Nanobody substitutions against a bacterial FCP1 homology domain-containing protein

How do you hold on to a surface made largely of loops, where a few hydrophobic side chains sit among polar and charged ones? That is the problem at this site on a bacterial FCP1 homology domain-containing protein. Covering nonpolar surface is favorable, but any polar group buried along with it needs a partner to replace the water it loses. Every structure and binding outcome here comes from computation, with no experimental measurement behind it.

Target sequence: MTTLRMSTLPKTWVLDVDGTIVVHNGHLRPVGDELLPGVKEFFASLPPQDVVVLLTARKKEIGPRLEAFLTDHHIRFDTILYGMPAGERILVNDCKPSGLPTAFAINKKRDEPLSIHVVRDETL

Starting nanobody: QLQLVESGGGLVQAGGSMRLSCAASGSILTYLVGWHRQAPGKQRELVAAIAFEVTGYDDSVKGRFTISRDNTKNTVYLQMNSLKVEDTAVYYCARSRGRLAPVDYWGQGTQVTVSS

Computed backbone of the complex, before any changes:
């Protein structure tokens, strides 16, 4: 389980799809997509003020099927960016004047449970 | 086809309280349900939202407004306390997939008028 200590301000979540929230390439399986363990719990804990952006290499043309699956399984997202390149995903953000970090990156193992716990600290 | 029906609006004096209700004809549990308001000549703004059991508020209403949900009645409430004249607006209930996603369904709105 990954624990993040953060401020109480609304978050921007940038999440991968395949191997992170659904079984990697599940749309190519005969049975289709399947949520990974921990995903429902994670999304149920997100404050309404948080924004969720999904990134996927899946092409936009097959996007309606993914979006229907996510909706049917009660996965909240604001937008999906389709057709992402295969390479690394890099986040750059400025620190607060105090030096407090404002950019976080997690390299989750493919198809393992999604297990992120956020501790919201009013002092930060 | 989901319908959202607001009720509970009206006239109230500054400092008073009022509770708005938003009855839904279909699923709202796993969606973001929000109360938006639109004052005359202004853009509609989100003031309170609930997703599952987690709530969030605009700074202008934090500490004064409380959003809640009764799953047995499929209804979302907005308890408004310490009302100010600037809270005067038409209040709309809305359902969406997420904070920045387009609203799927809007209610027709209920007028709240706060007099000094």
């Amino acid at each position: 389980m990954t624990t993040l200590r953060m401020s109480t301000l609304p978050k921007t979540w940038v999440l991968d799809v395949d191997g992170t929230i659904v079984v990697h390439n599940g749309h190519l399986r005969p049975v289709g997509d399947e949520l990974l363990p921990g995903v429902k719990e994670f999304f149920a804990s997100l404050p309404p003020q948080d924004v969720v952006v999904l990134l996927t290499a899946r092409k936009k043309e097959i996007g309606p099927r993914l979006e229907a699956f996510l909706t049917d399984h009660h996965i909240r997202f604001d937008t999906i960016l389709y057709g992402m390149p295969a390479g690394e995903r890099i986040l750059v953000n400025d620190c607060k004047p105090s030096g407090l970090p404002t950019a976080f990156a997690i390299n989750k193992k493919r198809d393992e449970p999604l297990s992120i716990h956020v501790v919201r600290d009013e002092t930060l | 086809q989901l319908q959202l029906v607001e009720s509970g609006g009206g006239l109230v004096q500054a400092g008073g309280s009022m509770r708005l209700s938003c009855a839904a004809s279909g699923s709202i549990l796993t969606y973001l349900v929000g109360w938006h308001r639109q004052a005359p000549g202004k853009q509609r703004e989100l003031v309170a939202a609930i997703a599952f059991e987690v709530t969030g508020y605009d700074d202008s209403v934090k500490g004064r407004f409380t959003i809640s949900r009764d799953n047995t009645k499929n209804t979302v409430y907005l308890q408004m306390n310490s009302l100010k004249v600037e809270d005067t607006a038409v209040y709309y209930c809305a359902r969406s997939r997420g904070r920045l996603a387009p609203v799927d369904y809007w209610g027709q709105g209920t007028q709240v008028t706060v007099s000094s």

Numbering is sequential along each chain, with no antibody scheme applied. Initially, the binder's CDR2 region lies against target A44 through Q49, CDR1 reaches target P48 and H74, and CDR3 meets target V51, F77 and D78. Each step is compared with the parent sequence, meaning the best design so far.

In step 1, the Y57→N/G98→V variant shows poorer predicted binding. In the parent, binder Y57 hydrogen bonds through its backbone to target Q49, and binder G98 grazes target R76, F77 and D78. A branched valine may crowd that stretch, but the variant has no reliable pose and either substitution could be responsible.

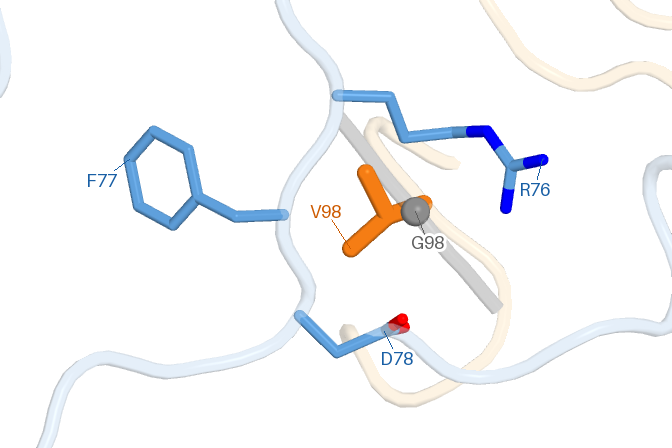
G98→V beside target R76, F77 and D78, with the old side chain gray, the new one orange and target residues blue. Each close-up shows one of several predicted models, with close polar atoms joined by dashes; the text counts only contacts that most of the models share.

Once T55→V is made in step 2, the binder is expected to grip the target about as tightly as the parent sequence does. This CDR2 threonine only brushes target P48, and the similarly sized valine brushes P48 and Q49. The hydroxyl seems to matter little, and the parent keeps T55.

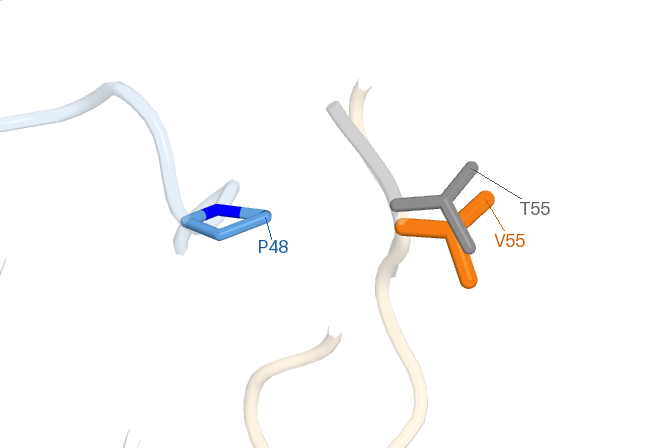
T55→V beside target P48.

Following R97→H/G98→E in step 3, the modelled complex is less stable. Binder R97 normally rests on target F77. Histidine has less reach, and glutamate at 98 would bring a negative charge near target D78. Both are plausible costs, though neither can be checked without a dependable structure.

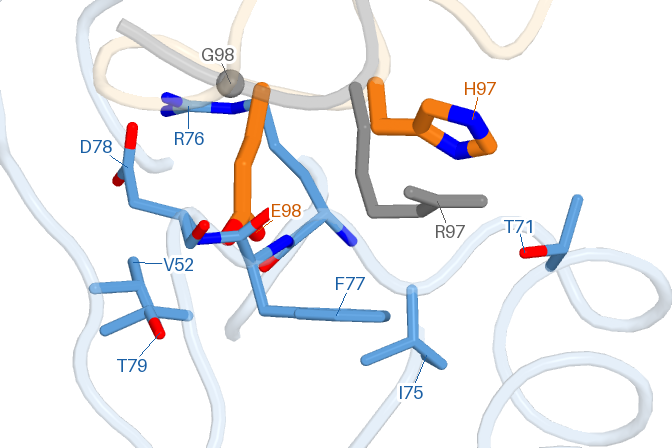
R97→H/G98→E laid onto the parent's pose, with target residues including R76, F77 and D78.

For the F52→N/R97→Q variant in step 4, the interface is predicted to bind worse. The parent sets F52 against target A44 and R97 against target F77. Smaller amide side chains may cover these nonpolar spots less well, but the variant's placement is uncertain.

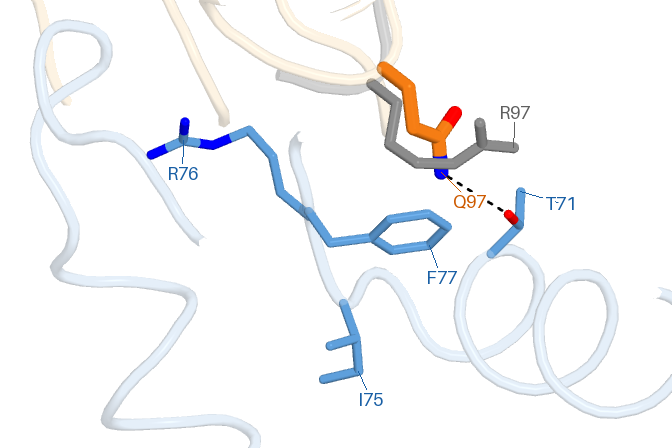
R97→Q near target T71, I75, R76 and F77.

In step 5, our model suggests that I50→Y/G56→A hinders recognition of the target. Both original CDR2 residues skim target P48, with G56 also close to target Q49. Such light contacts do not explain the loss, and no trustworthy pose emerges.

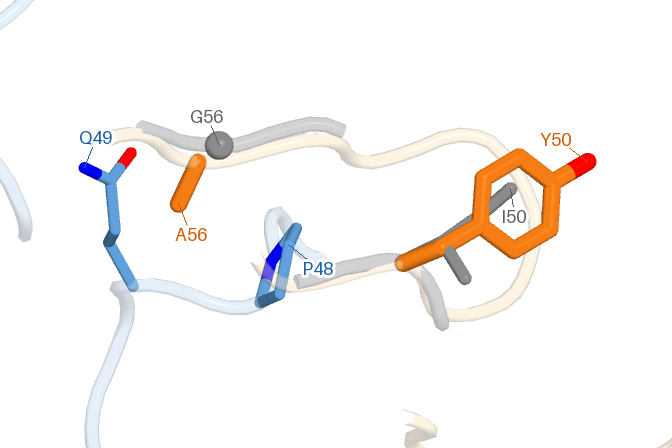
I50→Y/G56→A laid onto the parent's pose, beside target P48 and Q49.

The L32→I variant in step 6 shows better predicted binding. Leucine at this CDR1 position lies against target P48, and isoleucine keeps that contact while also reaching target R76. The two are isomers, so the gain probably comes from shape, with the branch nearer the backbone fitting better between proline and arginine. I32 joins the parent sequence.

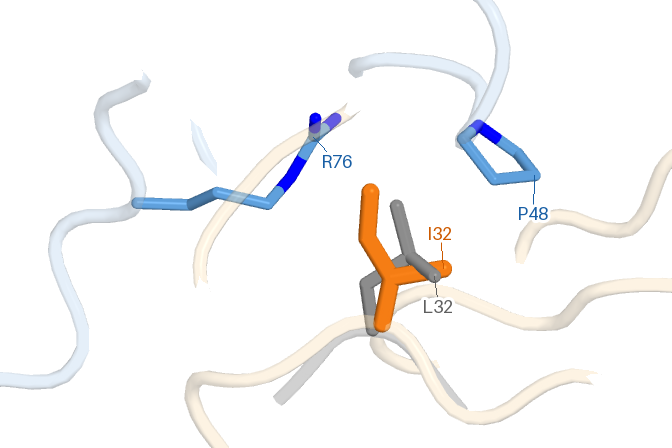
L32→I with target P48 and R76.

Once G98→N is made in step 7, the binder is expected to grip far more loosely than the new parent. The CDR3 glycine makes only glancing contact with target F77 and D78, and the variant cannot be placed reliably. Asparagine may be too large for the gap, or may distort the loop.

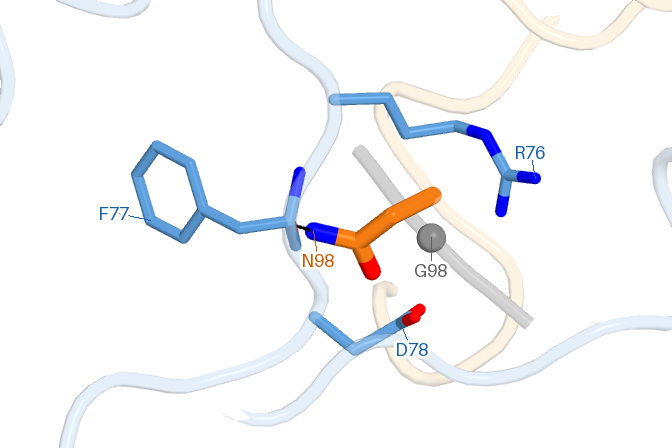
G98→N near target R76, F77 and D78.

Following A51→S/G98→S in step 8, the computed complex is far more stable. Binder S51 sits on target P48 as alanine did. Binder S98, however, now nestles against target R76 and D78 and hydrogen bonds to D78 and the backbone of F77. Nearby, binder R99 gains contact with target D50, while binder R97 gives up its contact with target F77 and a hydrogen bond to the D78 backbone. Serine offers a hydroxyl with little bulk, which may suit this tight polar spot, although neither substitution is tested alone. Both are carried forward.

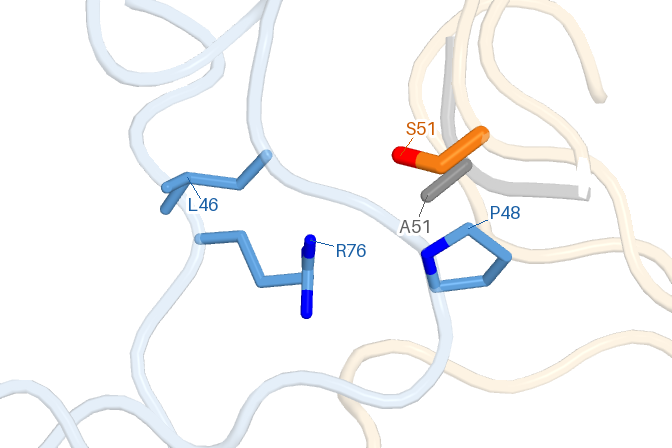
A51→S with target L46, P48 and R76.

For the R99→K variant in step 9, the interface is predicted to bind about the same. Like arginine, lysine lies along target Q49, D50 and V51 and keeps its backbone hydrogen bond to target D78, though the bond to the Q49 backbone disappears. A long, positive side chain appears sufficient. R99 stays.

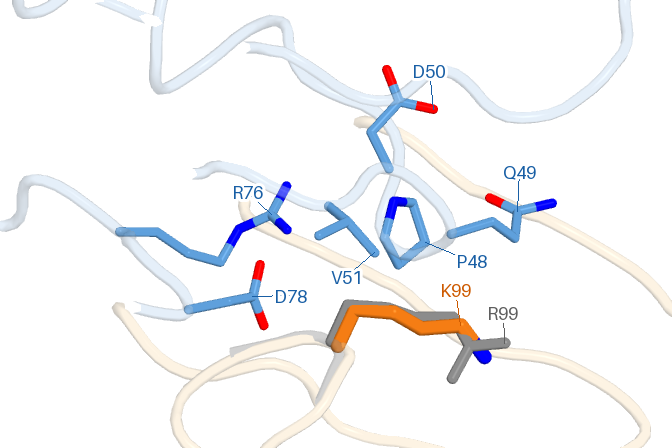
R99→K with target Q49, D50, V51 and D78.

In step 10, our model suggests that R99→S hinders recognition. Serine preserves the hydrogen bonds to target D78 and the Q49 backbone and still meets target V51, but it no longer covers Q49 and D50. Binder S98 also loses its hold on target R76. Taken with the lysine result, this suggests that reach, and perhaps charge near the aspartate, matters more than the bond to Q49.

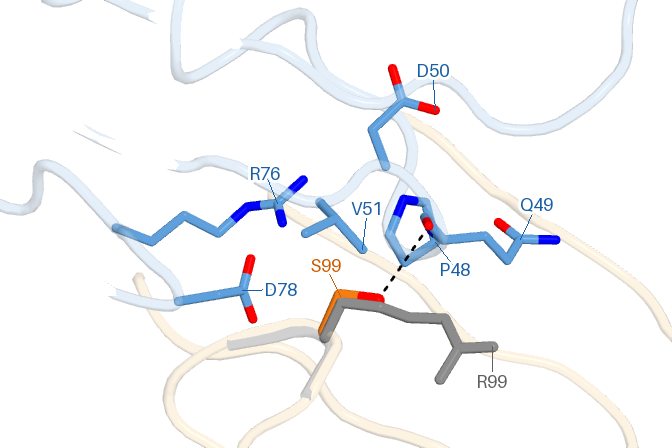
R99→S with target Q49, D50, V51 and D78.

The T55→F/R99→K variant in step 11 shows much poorer predicted binding, with no credible pose. Since R99→K alone is tolerated in this same parent, suspicion falls on the phenylalanine. Binder T55 only skirts target P48 and Q49, and a position that accepts valine may still lack room for a ring.

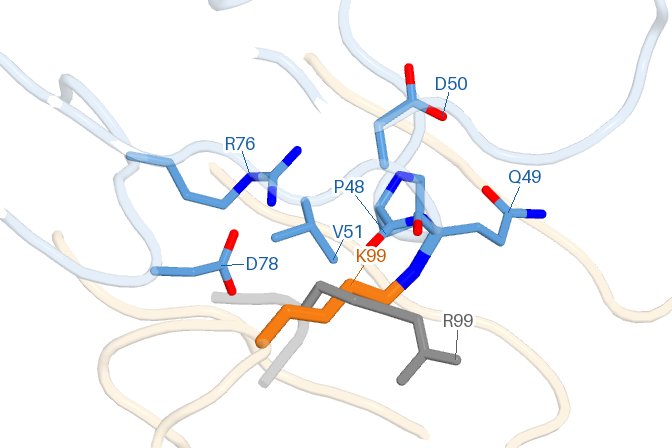
R99→K among target P48, Q49, D50, V51, R76 and D78.

Once F52→N/S98→G is made in step 12, the binder is expected to hold the target much more loosely. Binder N52 still meets target A44, but G98 forfeits serine's hydrogen bonds to target F77 and D78. Binder R99 leaves target D50, while binder R97 returns to target F77. This largely undoes the CDR3 changes of step 8, which supports a role for S98, although losing F52 may also contribute.

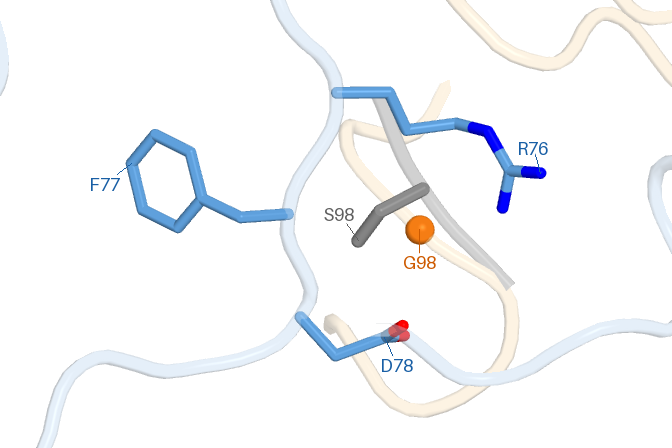
S98→G beside target R76, F77 and D78.

Following A49→F/V54→L in step 13, the modelled complex is far less stable. In the parent, A49 touches target P48 and V54 fits along target S45, L46, P47 and P48. Enlarging residues already in close contact probably overfills the space, though the variant gives no firm structure to confirm it.

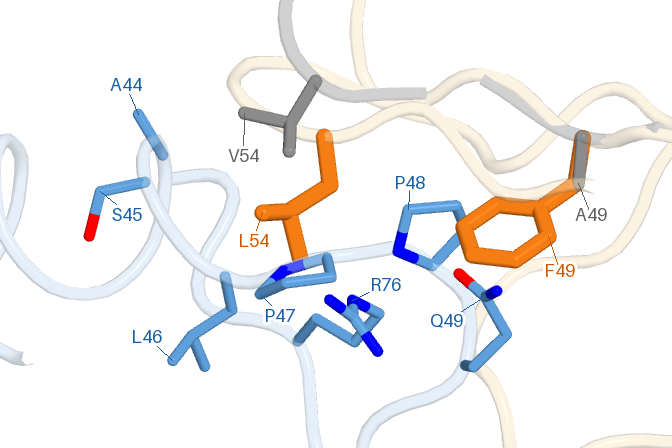
A49→F/V54→L laid onto the parent's pose, with target A44 through Q49 and R76.

For the S51→L/F52→L variant in step 14, the interface is predicted to bind far worse. Binder S51 and F52 ordinarily contact target P48 and A44, respectively. Leucine adds bulk at the first position and removes a flat ring at the second. Either could spoil the fit, and the new arrangement is unresolved.

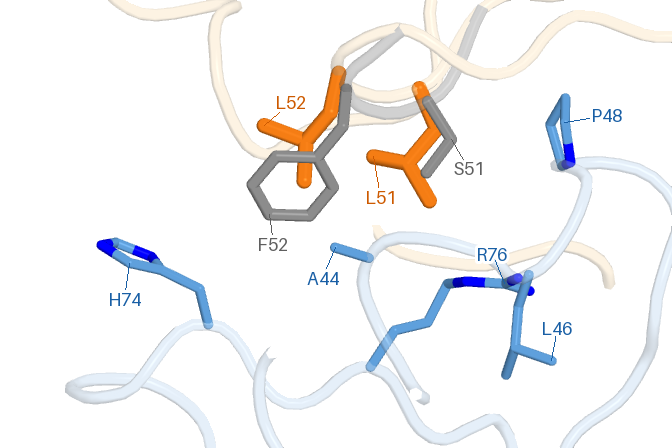
S51→L/F52→L near target A44, L46, P48, H74 and R76.

In step 15, our model suggests that T30→G/G56→Y enhances recognition. Binder Y56 settles against target P48 and Q49, which glycine hardly reached, and aromatic rings generally pair well with proline. In CDR1, G30 gives up threonine's close contact with target H74, but binder L29 now leans on that histidine and hydrogen bonds to it through its own backbone. Glycine may let the loop adjust. The gain could come from either substitution, and both enter the parent sequence.

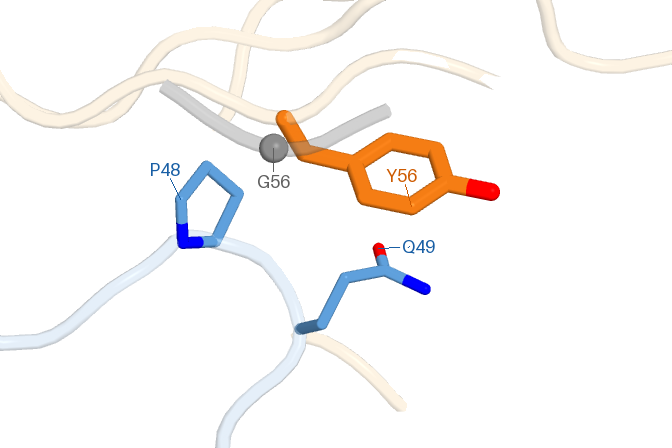
G56→Y beside target P48 and Q49.

The L29→T/R99→L variant in step 16 shows much poorer predicted binding. It replaces both the leucine on target H74 and the arginine that spans target Q49, D50 and V51 and hydrogen bonds to Q49. Threonine is shorter than leucine, and leucine lacks arginine's charge and side-chain donors. With no convincing pose, the costs cannot be separated.

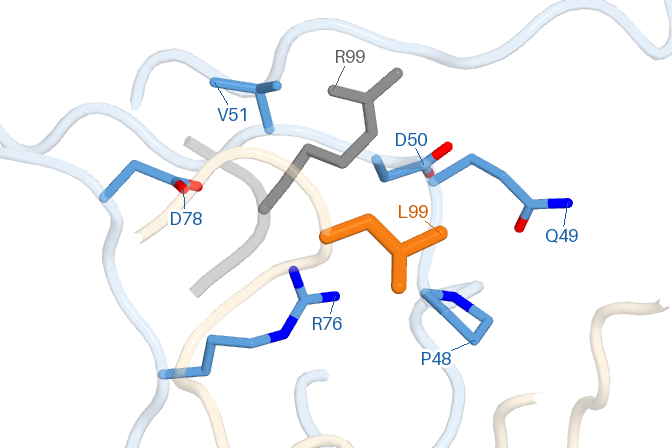
R99→L with target Q49, D50, V51 and D78.

Once F52→G/E53→G is made in step 17, the binder is expected to grip more loosely than the parent. Position 52 keeps only faint contact with target A44. Binder E53 has no consistent partner, and its replacement merely grazes the same alanine. A new hydrogen bond from binder S51 to target R76 apparently cannot offset the missing ring or a floppier CDR2.

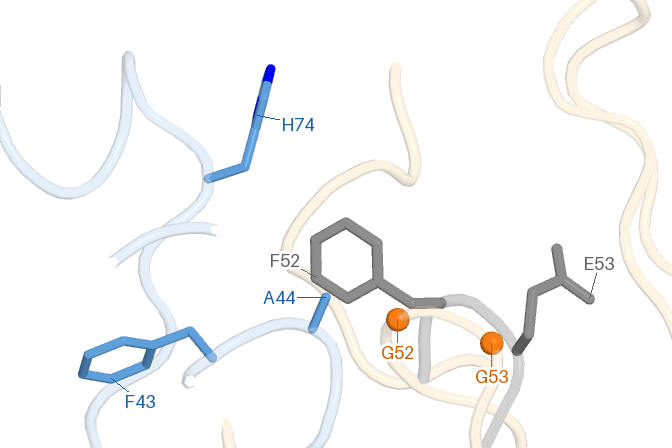
F52→G/E53→G near target F43, A44 and H74.

Following I50→R/Y56→M in step 18, the computed complex is far less stable. Methionine removes the ring lying against target P48 and Q49. Binder I50 scarcely contacts the target, so arginine there may instead disturb the nanobody's own packing. Both ideas are tentative, since the variant has no well-defined pose.

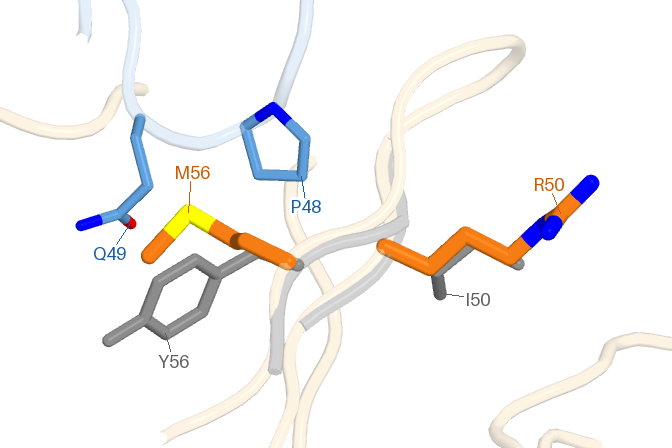
I50→R/Y56→M laid onto the parent's pose, beside target P48 and Q49.

For the V54→F variant in step 19, the interface is predicted to bind far worse. Valine contacts target S45 through P48, whereas phenylalanine keeps only S45 and P47. Binder Y56 also loses target P48, and binder R99 loses target D50. Binder S98 gains a hydrogen bond to target R76 and contact with F77, but the larger ring seems to lever CDR2 out of its close fit.

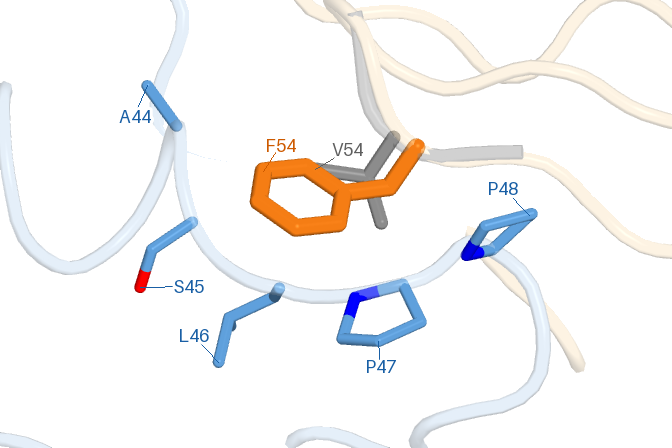
V54→F with target A44, S45, L46, P47 and P48.

The best design overall is the one from step 15. It carries T30→G/L32→I/A51→S/G56→Y/G98→S, has a confidently modelled interface, and is predicted to bind far better than the starting nanobody.

Final sequence: QLQLVESGGGLVQAGGSMRLSCAASGSILGYIVGWHRQAPGKQRELVAAISFEVTYYDDSVKGRFTISRDNTKNTVYLQMNSLKVEDTAVYYCARSRSRLAPVDYWGQGTQVTVSS

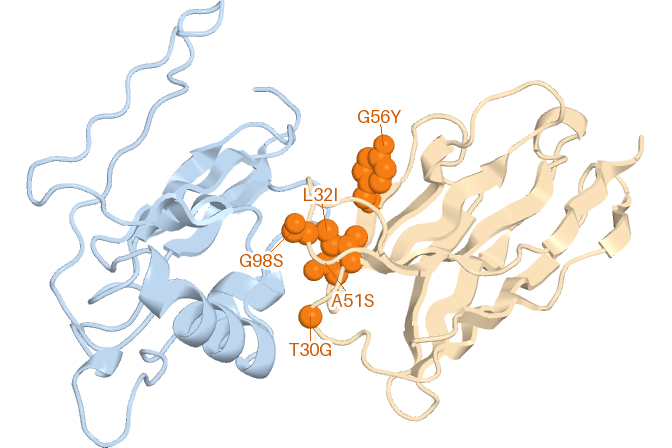
The whole final complex, with the target pale blue, the binder pale orange and side chains that differ from the start as orange spheres.

The predictions favor a binder that surrounds target P48 closely, using small residues at 49 and 51, isoleucine at 32, valine at 54 and tyrosine at 56. Alongside these, binder F52 covers target A44, and binder L29, next to a glycine, holds target H74. Of these preferences, those at 32 and 54 rest on single substitutions, while the others are inferred from paired ones.

In CDR3, the predictions favor a small hydrogen-bonding serine at 98 facing target D78, and a long, positive arginine or lysine at 99 lying across target Q49, D50 and V51. Binder R97 rests on target F77 and bonds to its backbone, binder L100 covers target V51 and D78, and the binder's backbone at 99 and 100 hydrogen bonds to D78. They argue against a ring at 54 and probably at 55, against shortening 99 to serine, and against the residues larger than serine tried at 98. Added bulk at 49 through 51 and loss of F52 also deserve caution, though both appear only in combination with other substitutions.